The target is RelE, an addiction module toxin from the Parcubacteria group, and the binder is an 88-residue minibinder.

Target sequence: MNWKIDFSASSLKFLKQNNLEEHFIIDKIKLALRKFKGENININLKKLSGEWEGFYRIRSGRMRIIIEFQFRKNRAHIEEIDWRGNVYK

Starting binder sequence: MTTLERFSLMSNEELAAKFSKYKADALELAKTSENKANLEAAAKYAEEQKTALENGEISHRDGKIALQKVLRIIDRVKAPSIDVNPDQ

Here is the predicted structure of the unmutated complex.
Amino acid sequence: MNWKIDFSASSLKFLKQNNLEEHFIIDKIKLALRKFKGENININLKKLSGEWEGFYRIRSGRMRIIIEFQFRKNRAHIEEIDWRGNVYK
Amino acid sequence: MTTLERFSLMSNEELAAKFSKYKADALELAKTSENKANLEAAAKYAEEQKTALENGEISHRDGKIALQKVLRIIDRVKAPSIDVNPDQ
């Protein structure tokens, strides 16, 4: 089943500044979606709570990705991407 | 920091200013966008929510959620969604 992925302006700016393509993030989203379907996927994925209902955090190395999954609409919104702690590059 | 986290740190006055800014942004984009109707609807919604917030008719929490909805419409016009098959 196809999903629609959109990126916030700040996340696109992060990708451009770090010479990363959107596909790099989309691949991680695919892994998260497979894990939601019950596959045994090794991904650092945490569901957030409270007013952040529907938001998840993926950590990949020093990278932190904040995503809102709208499961009823099969849409994922990349809210923010940044480096955890100090940026090395 | 997420957009909602940034909005959570704002006062009602600061949120109202953001509603005005995003209304203006949406109307500017509407001049040249195929999404004119959606952008004009977002601008109208932004003004209505701003007024409701200023009059105490909606909470700070509801105001920041409404503001996020407006921003997402603007962002989606600027950077259209990417279709993904998670099994590919």

Nobody has measured binding for any of these designs; the structures and the effects described here are all computed by a structure prediction model.

The first candidate combined K44I, in the binder's third helix, with A79G, in the loop after its fourth helix, and P80K, at the start of its only strand. Computed binding went up by a large margin. P80 had made no lasting contact with the toxin. K80 paired backbone to backbone with the toxin's F7, lay against L12 and E22, and formed a salt bridge with E22. G79 lightly touched F7, S8, A9 and L12, where A79 had only grazed L12, and position 44 stayed clear of the toxin before and after. Proline has no backbone NH to give to a strand pairing and lysine does, which probably accounts for part of the gain, though the three replacements were never separated. All three were carried into the parent sequence.

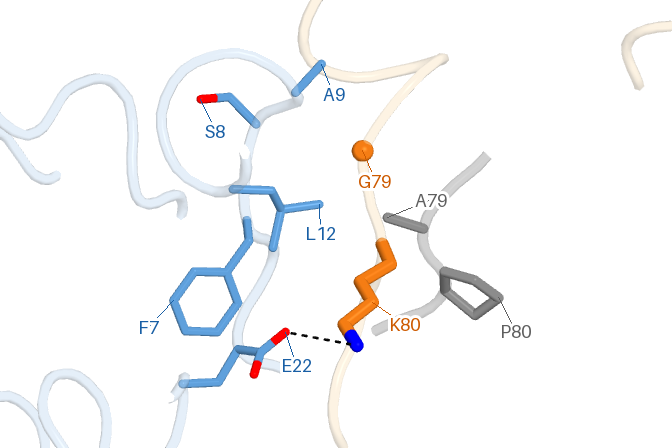
P80K and A79G in the binder, with the target's F7, S8, A9, L12 and E22. Dashes in these pictures mark polar contacts in a single prediction; some don't hold up in repeat predictions, and the text doesn't count them.

Next, Q68G, D75N and K78Q were made together, all in the fourth helix. The predicted effect was close to nil, and the parent sequence stayed as it was. In the parent, the D75 side chain hydrogen-bonded to S8 and S10 of the toxin and to the backbone of A9 and S10, while its own backbone paired with A9. N75 kept only that backbone pairing. Q68 had lightly touched W52 and E80, and G68 touched nothing; position 78 stayed at the edge of A9 either way. The contacts don't show why losing the aspartate's bonds cost so little.

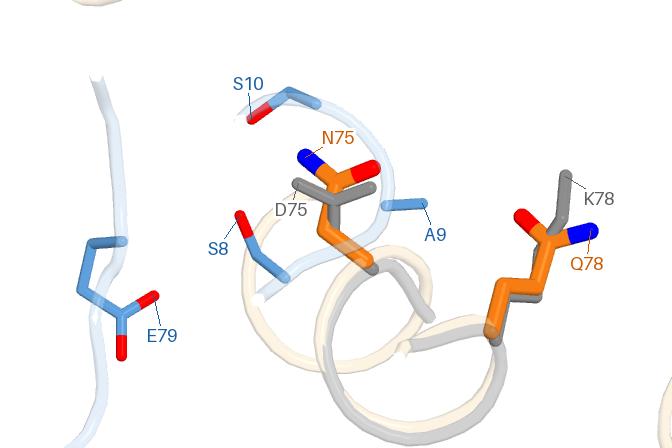
D75N and K78Q in the binder, with the target's S8, A9, S10 and E79.

The following candidate carried M1R at the binder's N-terminus, R76Y in the fourth helix and Q88N at the C-terminus. It was predicted to bind far worse, and none of it was kept. R76 had formed salt bridges with the toxin's E68 and E79 and lain against H77. Y76 still touched H77, reached D6, F7, S8 and I78, and hydrogen-bonded through its side chain to the backbone of I78 and E79. At the N-terminus, the backbone bonds from M1 and T2 to D82 were both lost, while N88 gained a backbone bond to K30. An uncharged tyrosine cannot replace an arginine between two glutamates, which may explain part of the drop, but M1R could be responsible as well.

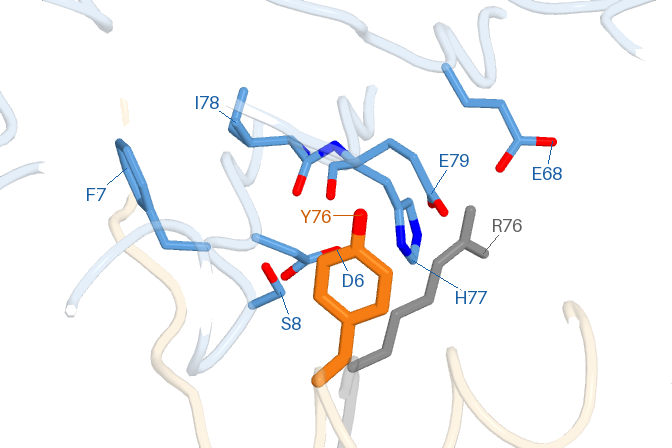
R76Y in the binder, with the target's D6, F7, S8, E68, H77, I78 and E79.

K78F was then tried by itself, near the end of the fourth helix. The calculation strongly disfavored it, and K78 remained in the parent. The lysine had only brushed the toxin's A9, and the phenylalanine did little more, grazing A9 and L12. The larger changes lay elsewhere: T2 lost its backbone bond to D82, R61 its salt bridge with E51, and D75 its packing against S10, while Q68 gained a hydrogen bond to E79. A bulky, greasy side chain with so little to cover it is a likely burden here, though the local contacts alone don't account for so large a fall.

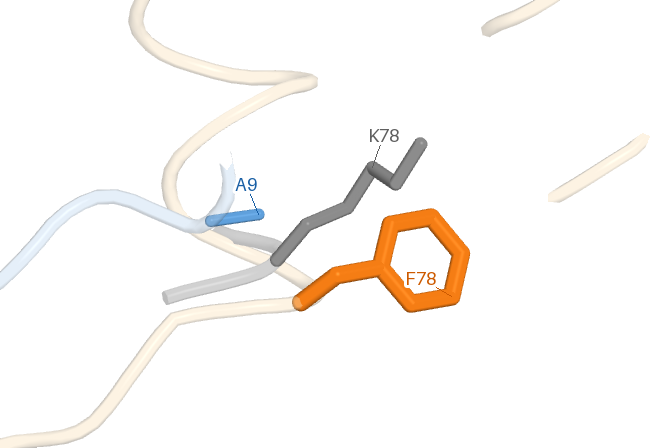
K78F in the binder, with the target's A9.

Another candidate joined T2I in the N-terminal loop, K64V in the fourth helix and K80L in the strand. The modelled interface deteriorated badly, and the parent was unchanged. L80 kept the backbone pairing with F7 and the packing on L12, but lost the salt bridge with the toxin's E22. V64 likewise gave up a salt bridge with E51 and was left without a firm contact. I2 moved its backbone bond from D82 to E80, and E5 lost its salt bridge with R64. Exchanging two lysines that faced acidic residues for uncharged side chains probably hurt, but the candidate can't say which replacement mattered most.

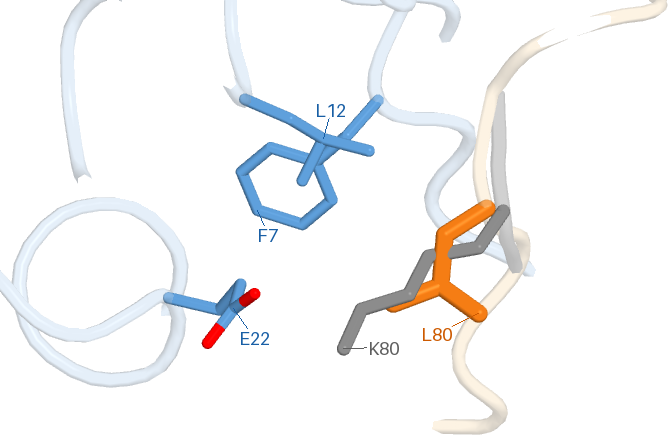
K80L in the binder, with the target's F7, L12 and E22.

E5D in the first helix, Q68N in the fourth and I82V in the strand came next. Together they were predicted to bind far worse, so the parent sequence kept its own residues. I82 had paired through its backbone with the toxin's I5 and packed on F7, E22 and I26. V82 held the backbone pairing and F7 but no longer reached E22 or I26. D5 lost the salt bridge that E5 had made with R64, and N68 lost the glutamine's light touches on W52 and E80. T2 and T3 also let go of their bonds to D82 and E80. Valine and aspartate are each one carbon shorter than the residues they replaced, which fits the lost reach, although the individual costs are unknown.

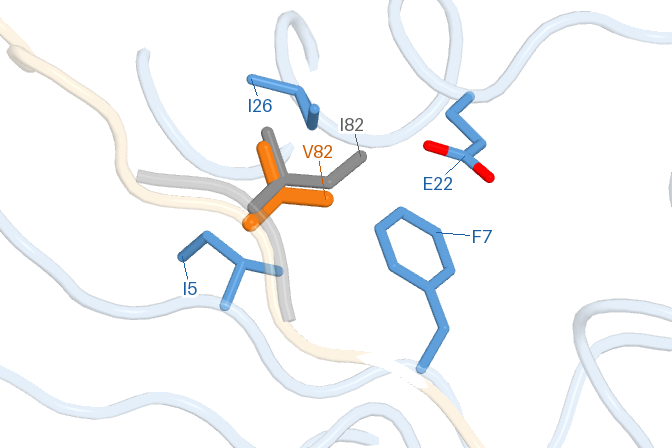
I82V in the binder, with the target's I5, F7, E22 and I26.

M1H was a single replacement at the N-terminus. Its predicted effect was strongly negative, and M1 stayed. The methionine's backbone had bonded to the toxin's D82; H1 merely grazed W52. The neighbors shifted too: T2 lost its backbone bond to D82 and T3 both of its bonds to E80, though T3 now packed on W52. With no other replacement present, the loss belongs to the histidine, and it seems to come with a loosening of the whole N-terminal segment. The contacts don't reveal why histidine should cause that.

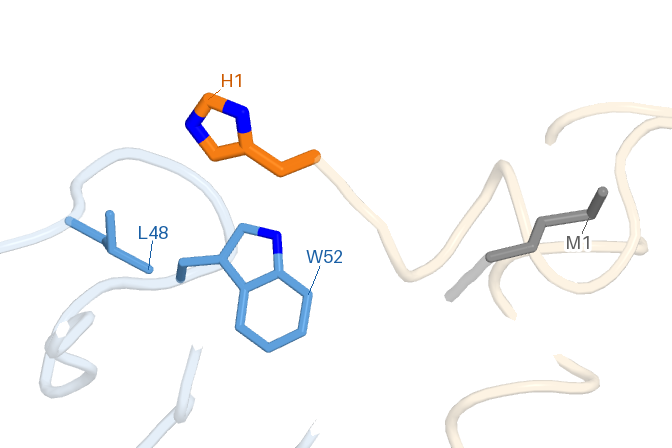
M1H in the binder, with the old binder laid onto the new pose and the target's L48 and W52.

The next candidate brought together L4A in the first helix, R76Y in the fourth and I82E in the strand. Computed binding went down steeply, and nothing was carried forward. E82 kept the backbone pairing with I5 and the packing on I26, but lost F7 and brought a negative charge close to the toxin's E22. Y76 gave up the arginine's salt bridges with E68 and E79; it touched D6, R75 and H77 and hydrogen-bonded to R75. A4 still met W52 but no longer E51. A glutamate facing a glutamate is a plausible source of trouble, as is the missing arginine, and the two can't be told apart here.

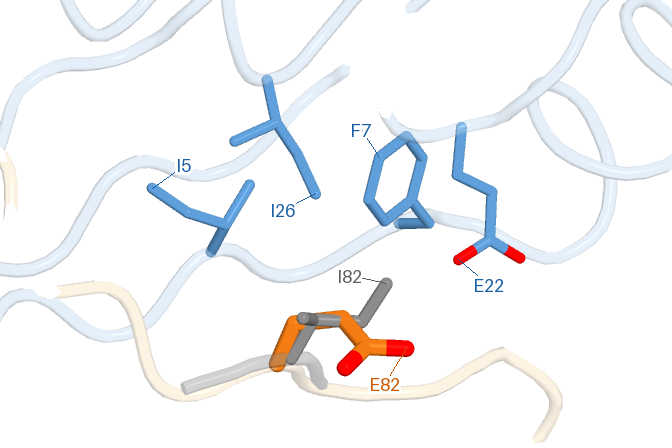
I82E in the binder, with the target's I5, F7, E22 and I26.

D75Q was tested alone in the fourth helix. It was favored by the calculation, a clear gain, and Q75 joined the parent sequence. D75 had bonded to the side chains of S8 and S10 as well as to the backbone of A9 and S10. Q75 dropped the serine side chains but kept the side-chain bonds to the backbone of A9 and S10, along with its own backbone pairing with A9. By count of contacts this looks like a loss, so they don't explain the improvement; one possibility is that a neutral amide sits more easily here than a charged carboxylate.

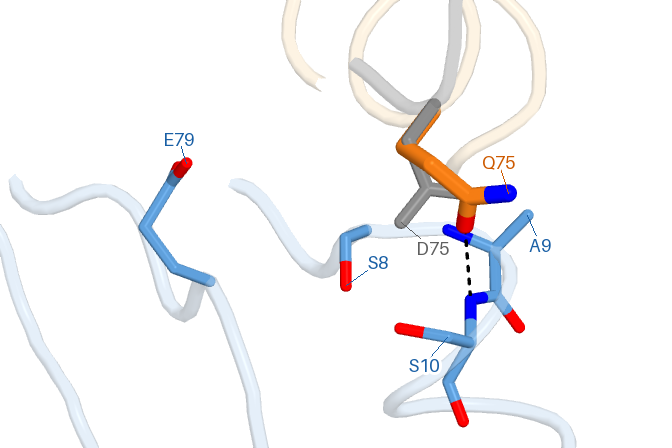
D75Q in the binder, with the target's S8, A9, S10 and E79.

Q68H, also in the fourth helix, was another single replacement. It was predicted to bind worse, and Q68 was retained. Both the glutamine and the histidine packed on the toxin's W52, so the local picture hardly changed. The one clear difference was at E5, which lost its salt bridge with R64. That may contribute, but the contacts give no firm reason for the decline.

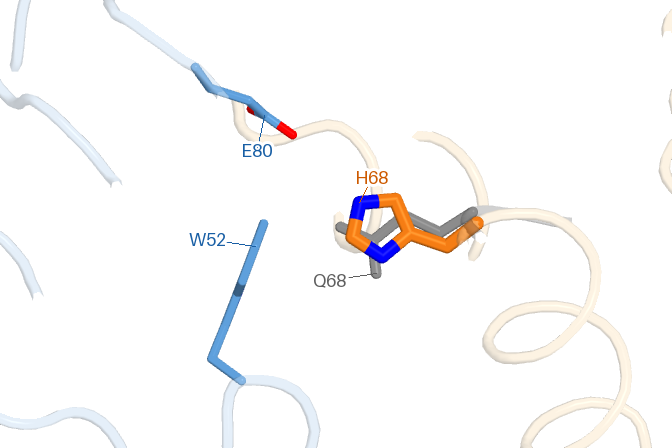
Q68H in the binder, with the target's W52 and E80.

R76F in the fourth helix was then combined with K80N and I82Y in the strand. The outcome was a severe drop in computed binding, and the parent stood. The model did not settle on a reliable placement for this binder, so there are no new contacts to interpret. What was at stake is clear from the parent: the salt bridges from R76 to the toxin's E68 and E79, the one from K80 to E22, and the packing of I82 on F7, E22 and I26. Removing both positive charges beside acidic residues probably did harm, but I82Y may have done as much.

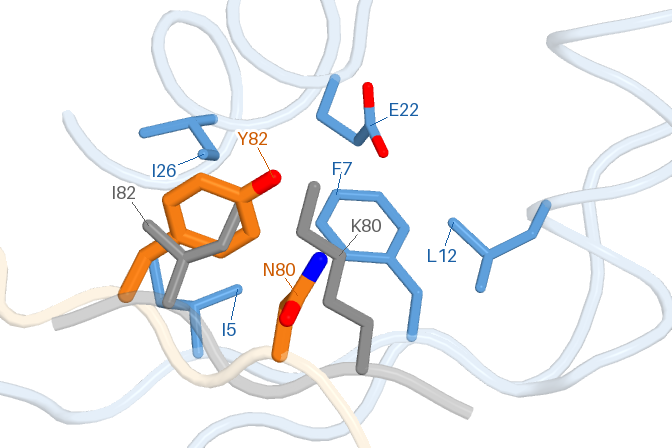
I82Y and K80N in the binder, with the target's I5, F7, L12, E22 and I26.

M1Y and T3I, at the N-terminal end, were paired with R61K in the fourth helix. This candidate was strongly disfavored, and all three parent residues stayed. Y1 packed on the toxin's L48 instead of bonding to D82 through its backbone. I3 packed on W52 but lost both the backbone and the side-chain bond that T3 had made to E80. K61 kept its positive charge yet only skimmed E51, and the neighboring K64 lost its own salt bridge there. Isoleucine has no hydroxyl to replace threonine's hydrogen bond, a likely part of the cost, with the shares of the other two unresolved.

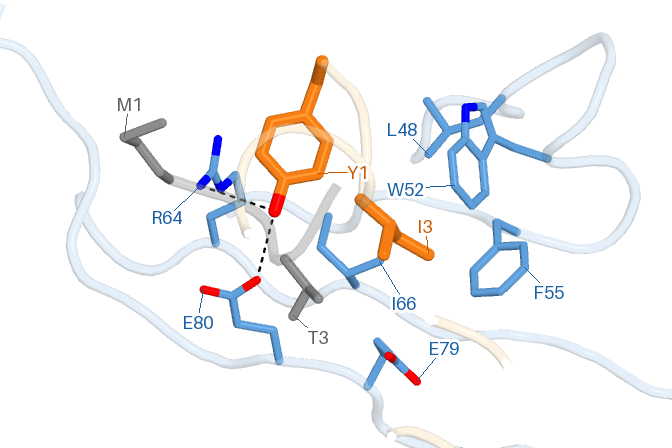
M1Y and T3I in the binder, with the old binder laid onto the new pose and the target's L48, W52, F55, R64, I66, E79 and E80.

Three fourth-helix replacements followed: R61V, R76K and K78L. The modelled interface was much poorer, and the parent did not change. K76 formed a salt bridge with the toxin's D6 in place of the arginine's pairings with E68 and E79, and it sat near the like-charged R75. V61 lost the salt bridge with E51, and L78 still just grazed A9. New bonds from Q68 to E79 and from Q75 to S10 didn't make up for this. The result suggests that a positive charge at position 76 may not be enough if it pairs with a different partner, though R61V and K78L cloud that reading.

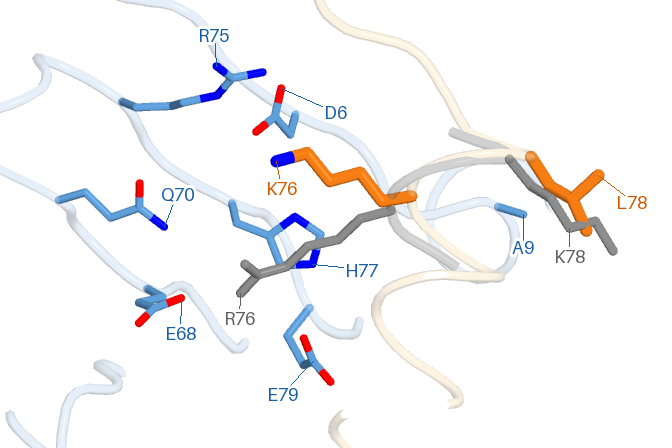
R76K and K78L in the binder, with the target's D6, A9, E68, Q70, R75, H77 and E79.

S81E was a lone replacement in the strand. Computed binding was essentially unchanged, so S81 was kept. The serine had hydrogen-bonded to the toxin's D6. E81 formed salt bridges with K4 and R75 and packed on K4 and D6, but it also placed its negative charge near D6. The attraction and the repulsion may roughly cancel.

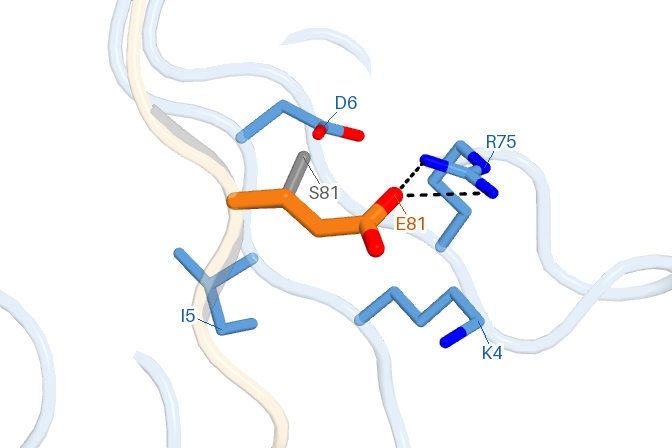
S81E in the binder, with the target's K4, I5, D6 and R75.

Q75F returned to the position where glutamine had just been adopted. The predicted effect was negative, and Q75 held its place. F75 preserved the backbone pairing with the toxin's A9 and packed on A9 and S10, but the glutamine's side-chain bonds to the backbone of those two residues were gone. Phenylalanine has no polar group to offer them, which is the likeliest reason for the loss.

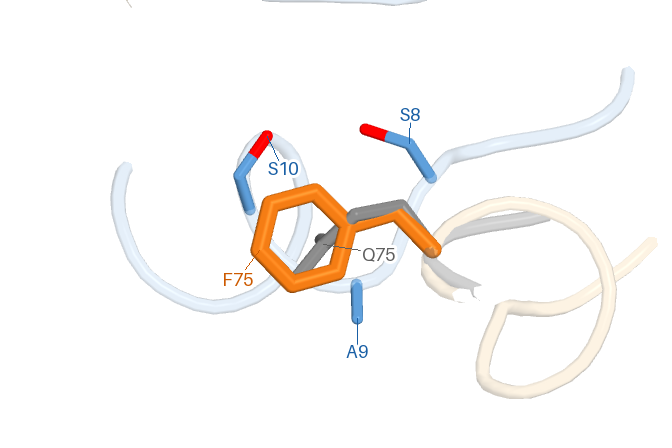
Q75F in the binder, with the target's S8, A9 and S10.

The next candidate united A42L in the third helix, Q68N in the fourth and P86I in the C-terminal loop. It was predicted to bind worse, and the parent kept A42, Q68 and P86. I86 had more contacts than the proline, adding M1 and L33 of the toxin to W3 and pairing through its backbone with M1. N68 only grazed W52 and E80, where Q68 had packed on W52, and V84 lost its packing on K30. Position 42 faced away from the toxin throughout. The shorter side chain at 68 may have contributed, but the richer contacts at 86 leave the decline largely unexplained.

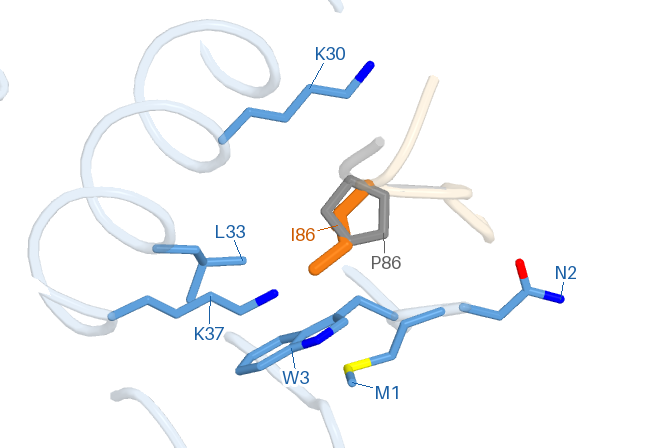
P86I in the binder, with the target's M1, N2, W3, K30, L33 and K37.

The best design overall was therefore the parent that D75Q produced: the starting sequence with K44I, D75Q, A79G and P80K. Its computed binding was far better than the start's.

Final binder sequence: MTTLERFSLMSNEELAAKFSKYKADALELAKTSENKANLEAAAIYAEEQKTALENGEISHRDGKIALQKVLRIIQRVKGKSIDVNPDQ

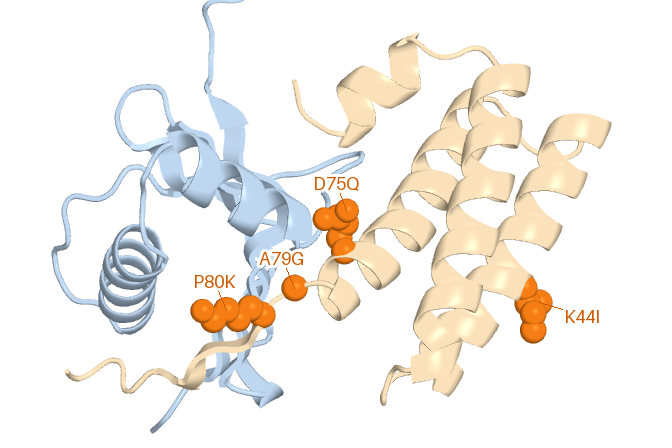
The whole final complex, with the target in pale blue, the binder in pale orange, and the side chains that differ from the start as orange spheres.

For this toxin, the predictions favor a binder whose strand, residues 80 to 84, pairs with the target's W3, I5 and F7, while its fourth helix and N-terminus cover the neighboring acidic surface. Position 80 suits a lysine, which can join the strand pairing and meet E22; leucine and asparagine there appeared only in candidates that fell sharply. Position 82 seems to want isoleucine, since valine, glutamate and tyrosine all featured in large losses, though never alone. Position 81 is more forgiving, with serine and glutamate about equal.

On the fourth helix, R76 looks important for E68 and E79: tyrosine, phenylalanine and even lysine came with large drops, always beside other replacements. R61 and K64 offer positive charge to E51, and losing either charge coincided with worse predictions. Position 75 favors a polar side chain that can bond to the backbone of A9 and S10; glutamine did better than aspartate and phenylalanine did worse, both in single tests. Glutamine is also the safer choice at 68, where histidine alone was worse and asparagine appeared only in weaker candidates, although glycine was tolerated in one combination.

At the N-terminus, M1 is best left alone: histidine by itself was costly, and arginine and tyrosine appeared in equally poor company. T3 and E5, which reach E80 and R64, are also worth keeping, on less certain evidence. The main things to avoid are negative charge facing E22, uncharged side chains where a basic residue meets the toxin's glutamates, and bulky hydrophobic residues at position 78, where phenylalanine alone did great harm. Extra contacts are no guarantee either, as the tyrosines at 76 and the isoleucine at 86 showed.